Interviewer: The target is an RNA polymerase sigma-70 factor (ECF subfamily) from Rikenellaceae.

Target sequence: MLADNELVERVAKGSDASFAILHNRYRKKVLGYICMFIRRQDVAEDIAQDVFVKAYRSLVEGAYHDSGKFVPWLMRIARNMVIDYYRKDLPISIEENSAIEVKLRGMSTDDSPEKAIIRKQQDRCLRMLVDELPKEQREVVILRYYIGLSFKEIADFTDVSVNTALGRMRYAIINLKKRANVLERF

Starting nanobody, numbered sequentially: EVQLQASGGGLVQAGGSLRLSCAASGRISSNDPMAWFRQAPGKEREFVTAIFPEIGFTSYTDSVKGRFTISRDNAKNTVYLEMNSLKPEDTAVYYCATGDRGGFLDLLVGLGDLYWGQGTQVTVSS

Computed backbone of the complex, before any changes:
């Protein structure tokens, strides 16, 4: 099994076969990350393809400079494309993103079947809590928690002040805590 | 990898004060939330307080409001719990906990796996 940096060097020298190996190696990881945030599977798959197209172009054109850090670099491309998607296509909905629970856990180490079942239930409960938030609170939680925007970026994204974005998150946290207590009782 | 070290426990008389520390290392940011939980003998671990530095928010369980104060020293990446007017009912092992961005909501709602420190014993004598 060739190391990532060796494959990257071969791609820069014109080896399409080496890029196919990188693609096969990381396709599921990239798609899994995107599915955490993109509700429609067909859109998530298109974005994942675009990630690999941009990665290929960058490797061939010599724009890759993070020697030995291919996976973090690739995931940064994926993150930026998810952010760009949300910046262009408002509003955000998480009710179609049934994979959030699995993808939040799927970037960690392998777990026993029993642990995987427990995590799936916990992630489903979290999704239910977030889905029940008012639109503006749900939006700020998704943008900050799942997408990773700063509060300045969220404020710009939603056309409000930074203080308003912070306030929305505070109320979202209060509501999530209240809702979680109800779920634990039932 | 996140590592948490809770310290500062001890024996104190009712009405006394104590300060707990939780030092964090590894992949944890000064904006990540931190919480204190406690577990009395024969009881389940319960939430005590949490701090959410990025949004300037703290939360306390009702039984400690006005007596306990959570704070954070970003330079030391350390969270403190100032405990005043201690009661025998406060006797417990105190744990600090945190999570990453996914764990922020899990920390708040108590539904997920969190990074836990070793506990520190607080004993309040009457």
């Amino acid at each position: 099994m060739l190391a990532d940096n060796e494959l990257v060097e071969r791609v820069a020298k014109g080896s399409d076969a080496s890029f196919a190996i990188l693609h096969n190696r990381y396709r599921k990881k990239v798609l899994g990350y995107i599915c955490m945030f993109i509700r429609r599977q067909d859109v998530a798959e298109d974005i994942a393809q675009d990630v690999f197209v941009k990665a290929y172009r960058s490797l061939v054109e010599g724009a890759y400079h993070d020697s030995g850090k291919f996976v973090p670099w690739l995931m940064r491309i994926a993150r930026n494309m998810v952010i760009d998607y949300y910046r262009k296509d408002l509003p955000i909905s998480i009710e179609e993103n049934s994979a959030i629970e699995v993808k939040l856990r799927g970037m960690s180490t392998d777990d026993s079947p029993e642990k995987a079942i427990i995590r799936k239930q916990q992630d489903r409960c979290l999704r239910m809590l977030v889905d029940e938030l008012p639109k503006e609170q749900r939006e700020v939680v998704i943008l900050r928690y799942y997408i990773g925007l700063s509060f300045k970026e969220i404020a710009d994204f939603t056309d409000v002040s930074v203080n308003t974005a912070l306030g929305r998150m505070r109320y979202a946290i209060i509501n999530l805590k209240k809702r979680a207590n109800v779920l634990e009782r039932f | 990898e996140v590592q948490l070290q809770a310290s500062g426990g001890g024996l104190v008389q009712a009405g006394g004060s104590l300060r707990l520390s939780c030092a964090a290392s590894g992949r944890i940011s000064s904006n990540d939330p931190m919480a204190w939980f406690r577990q009395a003998p024969g009881k389940e671990r319960e939430f005590v307080t949490a701090i959410f530095p990025e949004i300037g928010f703290t939360s306390y369980t009702d039984s400690v409001k006005g007596r306990f104060t959570i704070s954070r020293d970003n330079a030391k990446n350390t969270v403190y719990l100032e405990m005043n007017s201690l009661k025998p009912e406060d006797t417990a092992v105190y744990y600090c906990a945190t999570g990453d961005r996914g764990g922020f909501l899990d920390l708040l709602v108590g539904l997920g796996d969190l990074y836990w420190g070793q506990g520190t014993q607080v004993t309040v004598s009457s």

Designer: All structures and binding outcomes here are computed predictions, not experimental measurements.

Interviewer: What does I55S+G102N do to the nanobody?

Designer: Predicted binding is far weaker, with no reliable placement on the target. In the starting design, I55 in CDR2 lies against target F151, L166, M169, R170 and I173, while G102 in CDR3 has no lasting contact. A small polar serine probably leaves that largely hydrophobic patch uncovered, though the asparagine may contribute.

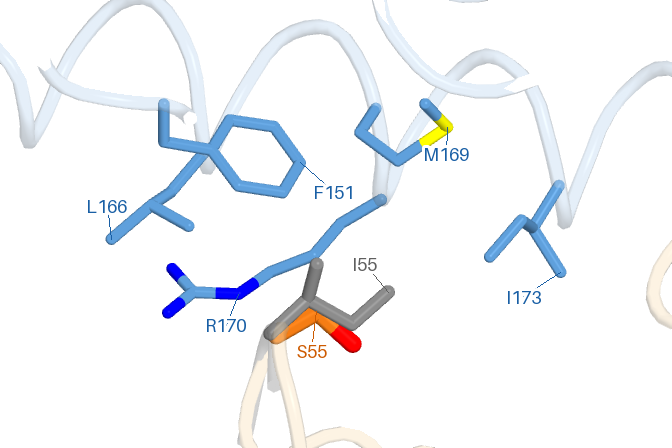
I55S overlaid on the earlier pose near target F151, L166, M169, R170 and I173, with the old side chain gray, the new one orange and target residues blue. Here and below, any dashes link polar atoms that lie close in one sampled model; the text follows the consensus of the predictions, so the two can differ.

Interviewer: And L105Y+G112T, both in CDR3?

Designer: This is a much poorer predicted binder, and its position is uncertain. Binder L105 normally rests against target L126 and Y145, and G112 grazes target Q122. Tyrosine may be too bulky or polar for the leucine's place, but the two substitutions cannot be separated.

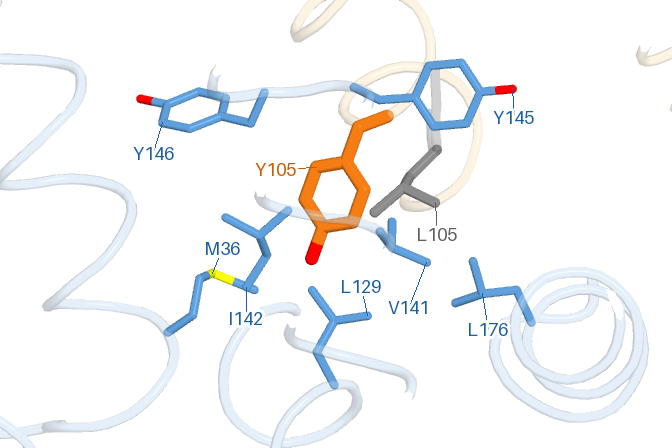
L105Y with target L129, V141, Y145, Y146 and L176.

Interviewer: What about I28T, in CDR1?

Designer: It is predicted to be tolerated, without gain. Neither side chain makes a persistent contact with the target, which probably explains the indifference. The starting design remains the baseline.

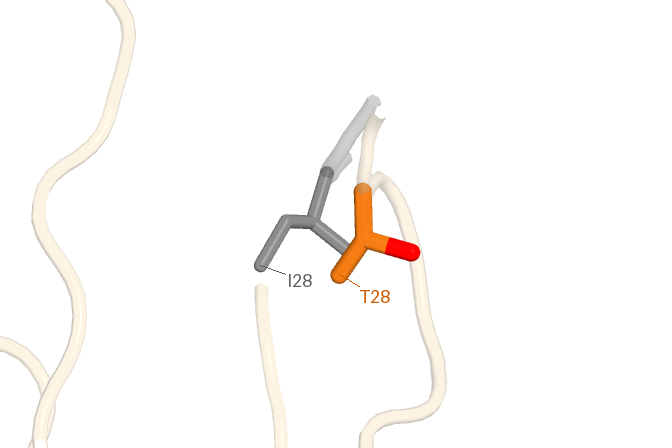
I28T, with no target residue near enough to draw.

Interviewer: How does F104Y+L111M+G112H fare in CDR3?

Designer: The modelled interaction is about as strong as before, so none is kept. Binder 104 trades a glancing touch on target Y145 for contact with M169. M111 settles against target Q122, where leucine only brushed Q122, C125 and L126, and H112 reaches target R119 and Q122. Added contacts need not bring a better prediction.

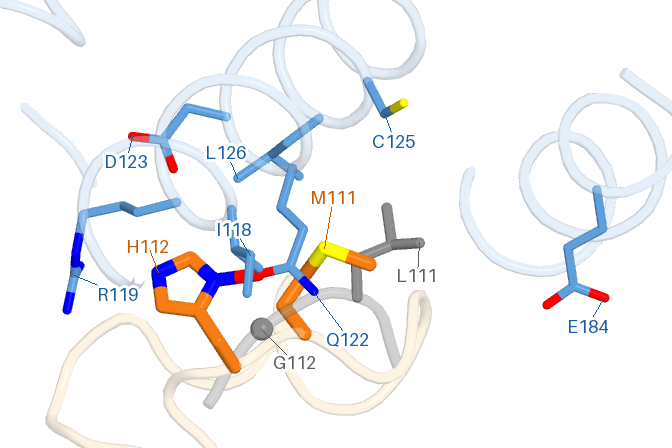
L111M+G112H with target R119, Q122, C125 and L126.

Interviewer: Next is I55V+G103L+L105V.

Designer: Predicted binding is essentially unchanged, and the baseline stands. Binder V55 loses target I173 but keeps the rest of its patch and the backbone hydrogen bond to R170. V105 holds target L126 and exchanges Y145 for L176, while L103 meets Y145, which the glycine did not. The new leucine may compensate for the shorter valines.

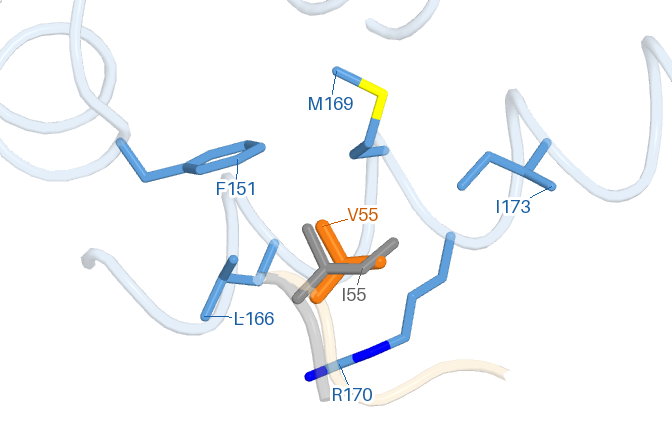
I55V with target F151, L166, M169, R170 and I173.

Interviewer: What happens with G102P+D106L+V109L, all in CDR3?

Designer: It is neither a better nor a poorer predicted binder, and is set aside. Binder P102 gains target Y145 and Y146. L106 leans on target Q122 and L126, where aspartate only skimmed L126, and L109 adds L176 and K177 to the valine's A180. However, the nanobody shifts, and its I55 and F57 both lose target I173, possibly cancelling the gains.

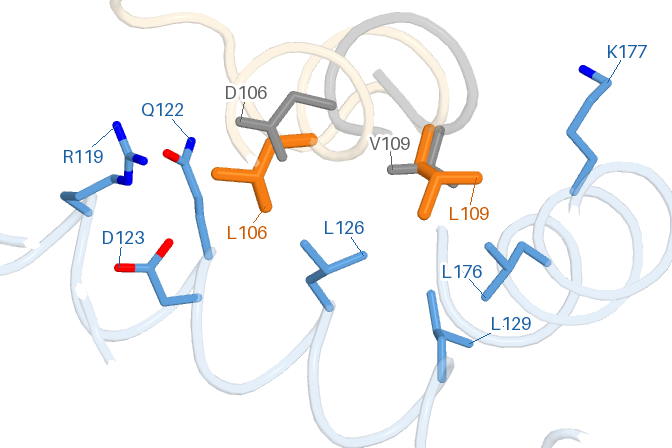
V109L+D106L with target Q122, L126, L176 and K177.

Interviewer: And I55W alone?

Designer: It is predicted to destabilize the complex severely, leaving no dependable binding position. This time the loss belongs to binder position 55. Tryptophan is hydrophobic, but probably too large for the space among target F151, L166, M169 and R170, where isoleucine and valine both fit.

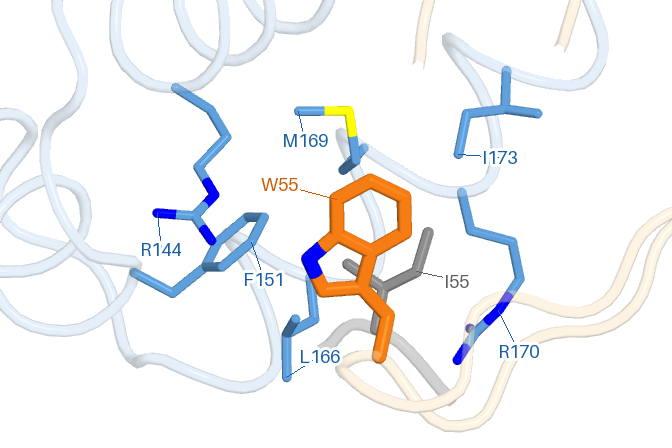
I55W with target F151, L166, M169, R170 and I173.

Interviewer: What about V109L by itself?

Designer: Predicted binding stays about level, so valine remains. It sits against target A180, whereas leucine only brushes L126, L129, L176 and A180. The longer side chain seems to reach more neighbours without fitting snugly against any.

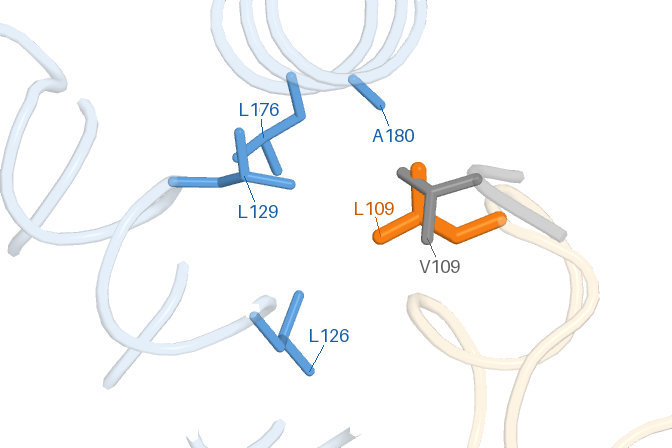
V109L with target L126, L129, L176 and A180.

Interviewer: How does G102L+D106R turn out?

Designer: The modelled interaction gets much stronger, and this becomes the baseline. Binder L102 lies against target L104, Y145 and Y146, where glycine had no side chain to offer. R106 forms a salt bridge with target D123 and rests against Q122 and R119, despite sharing the latter's positive charge. The nanobody shifts, so its L111 gains target C125 and its I55 loses I173.

Interviewer: Which substitution is responsible?

Designer: Neither is isolated. Leucine covers aromatic surface, and arginine puts an opposite charge near target D123, so both are plausible. Proline at binder 102 also reaches the two tyrosines, in a variant with no net gain, so that contact alone guarantees nothing.

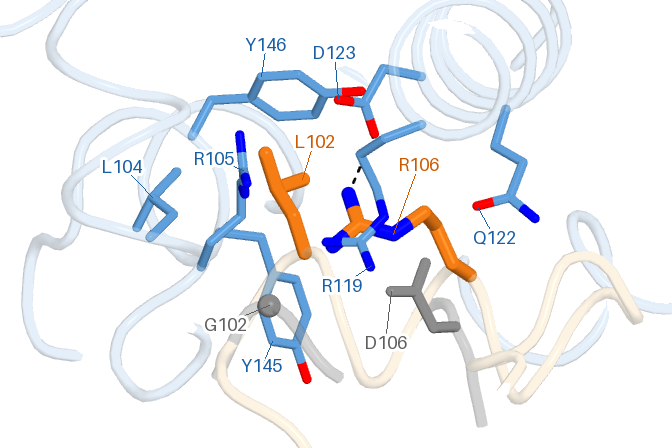
D106R+G102L with target L104, R119, Q122, D123, Y145 and Y146.

Interviewer: From that baseline, what does E54Q+F57L+L105K do?

Designer: It is predicted to be very damaging, and no trustworthy pose emerges. In CDR2, glutamine lacks the charge for binder E54's salt bridge to target R144, and leucine replaces the F57 ring that covers target R170, I173 and I174. Lysine at 105 brings a charge to the site by target L126 and Y145. Any of the three could be responsible.

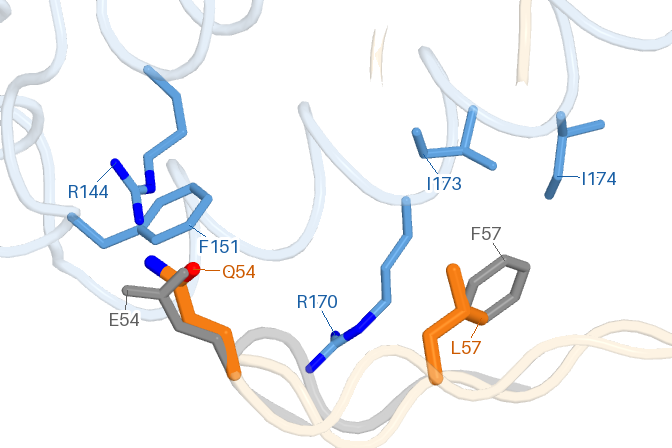
E54Q+F57L overlaid on the earlier pose, with target R144, F151, R170, I173 and I174.

Interviewer: And L108F, in CDR3?

Designer: This is a better predicted binder and the new baseline. Binder L108 had been resting only on target K177. With a shift in pose, phenylalanine keeps that contact, adds I173 and makes a backbone hydrogen bond to K177. The broader ring probably spans this stretch of helix better. As a lone substitution, it earns the credit.

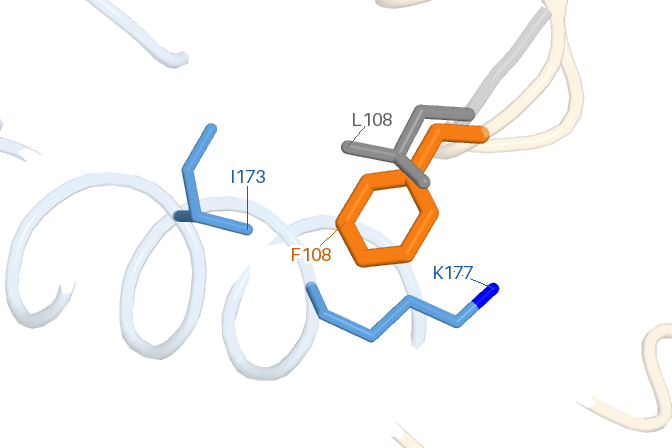
L108F with target I173 and K177.

Interviewer: What comes of I55V+L105I+F108L?

Designer: Predicted binding is much weaker, so the baseline holds. Returning binder 108 to leucine gives up target I173 and the hydrogen bond to K177. V55 loses target L166, while I105 still meets L126 and Y145. The reversal probably explains part of the drop, but the contacts do not clearly account for its size, especially as I55V is tolerated in an earlier combination.

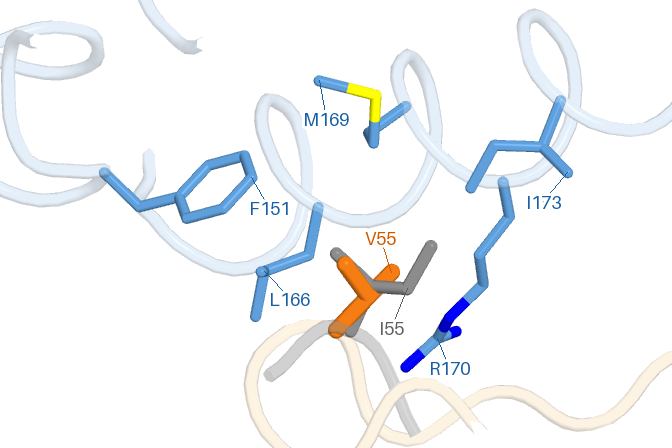
I55V with target F151, L166, M169, R170 and I173.

Interviewer: How about R101K+D113Y+L114N, in CDR3?

Designer: The set is predicted to be advantageous, and all three enter the baseline. Binder K101, like arginine, touches target Y145 and R144, staying near the latter's positive charge. Y113 has no regular contact, where aspartate grazed target Q122, and N114 just reaches R119, where leucine held nothing. These small differences do not explain the gain.

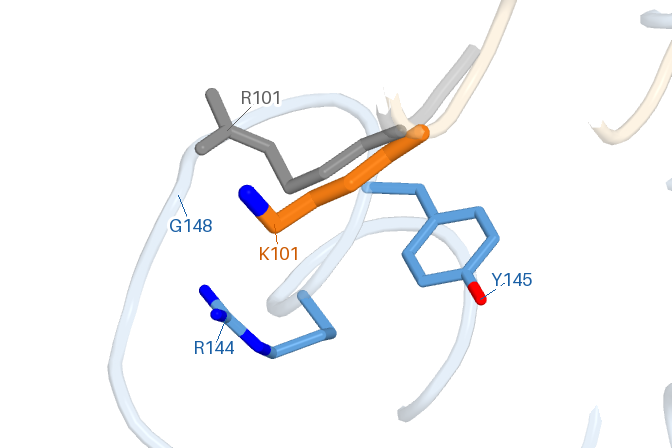
R101K with target R144, Y145 and G148.

Interviewer: What is the result of L105D+G112D?

Designer: The modelled interaction gets far weaker, and the nanobody has no well-defined placement. Binder L105 now sits among target L126, Y145 and L176, where burying an aspartate would probably be costly. The second aspartate replaces a glycine that only skims target Q122, and may add to the harm. Neither is kept.

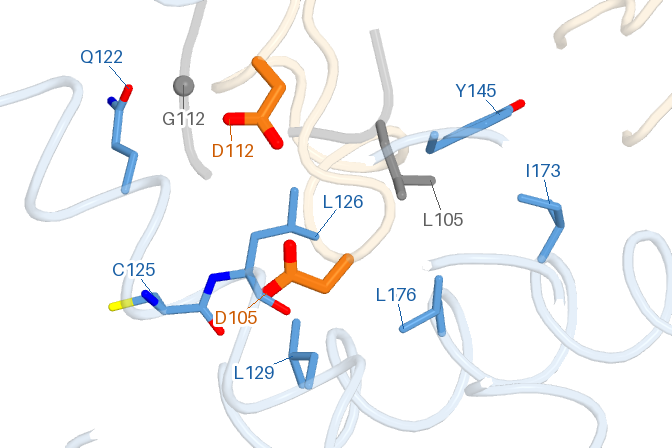
L105D+G112D overlaid on the earlier pose, with target Q122, L126, Y145 and L176.

Interviewer: And K101S+L105F?

Designer: It is a poorer predicted binder, so the baseline stays. Binder S101 keeps target Y145 but leaves R144, removing both a contact and a like-charge pairing. F105 keeps target L126 and Y145 and swaps L176 for I173. Elsewhere, binder L102 loses target Y145 and R106 loses Q122. The ring may nudge the loop out of place, though serine could also be the cause.

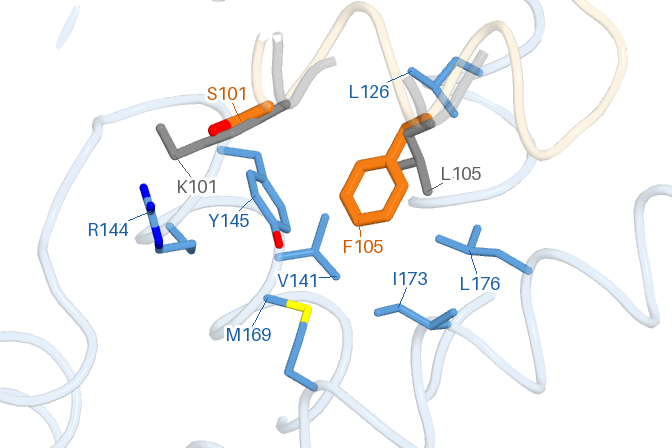
L105F+K101S with target L126, R144, Y145, I173 and L176.

Interviewer: Which design comes out best overall?

Designer: The one carrying R101K+G102L+D106R+L108F+D113Y+L114N. It is a far better predicted binder than the start, with a confidently modelled interface.

Its sequence: EVQLQASGGGLVQAGGSLRLSCAASGRISSNDPMAWFRQAPGKEREFVTAIFPEIGFTSYTDSVKGRFTISRDNAKNTVYLEMNSLKPEDTAVYYCATGDKLGFLRLFVGLGYNYWGQGTQVTVSS

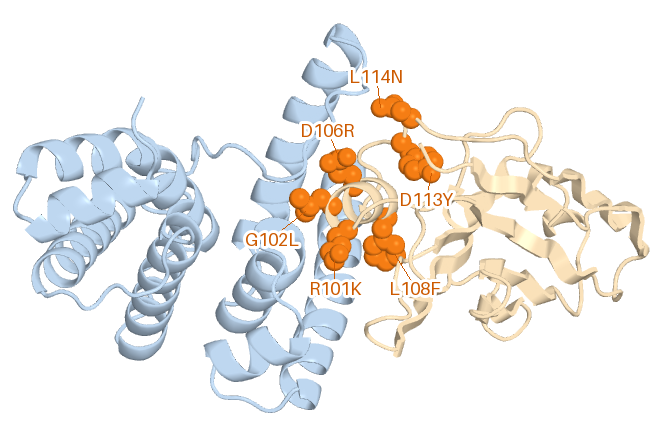
The whole final complex, with the target pale blue, the binder pale orange and side chains that differ from the start as orange spheres.

Interviewer: What does this target want from a binder?

Designer: The predictions favor hydrophobic side chains of the right size on its helices, supported by salt bridges. In CDR2, that means isoleucine at 55 against target F151, L166, M169 and R170, with F52 and F57 covering target I173 and E54 pairing with target R144, although those three are never changed individually.

In CDR3, they favor leucine at 102 on target Y145 and Y146 together with arginine at 106 beside D123, and phenylalanine at 108 across target I173 and K177. Leucine at 105 suits target L126, Y145 and L176, and valine suffices at 109 by A180.

They argue against tryptophan at binder 55, and probably serine too. Every variant with a charged or aromatic residue at binder 105 also has weaker predicted binding, though always alongside other substitutions, so a moderate aliphatic side chain is the safer choice there.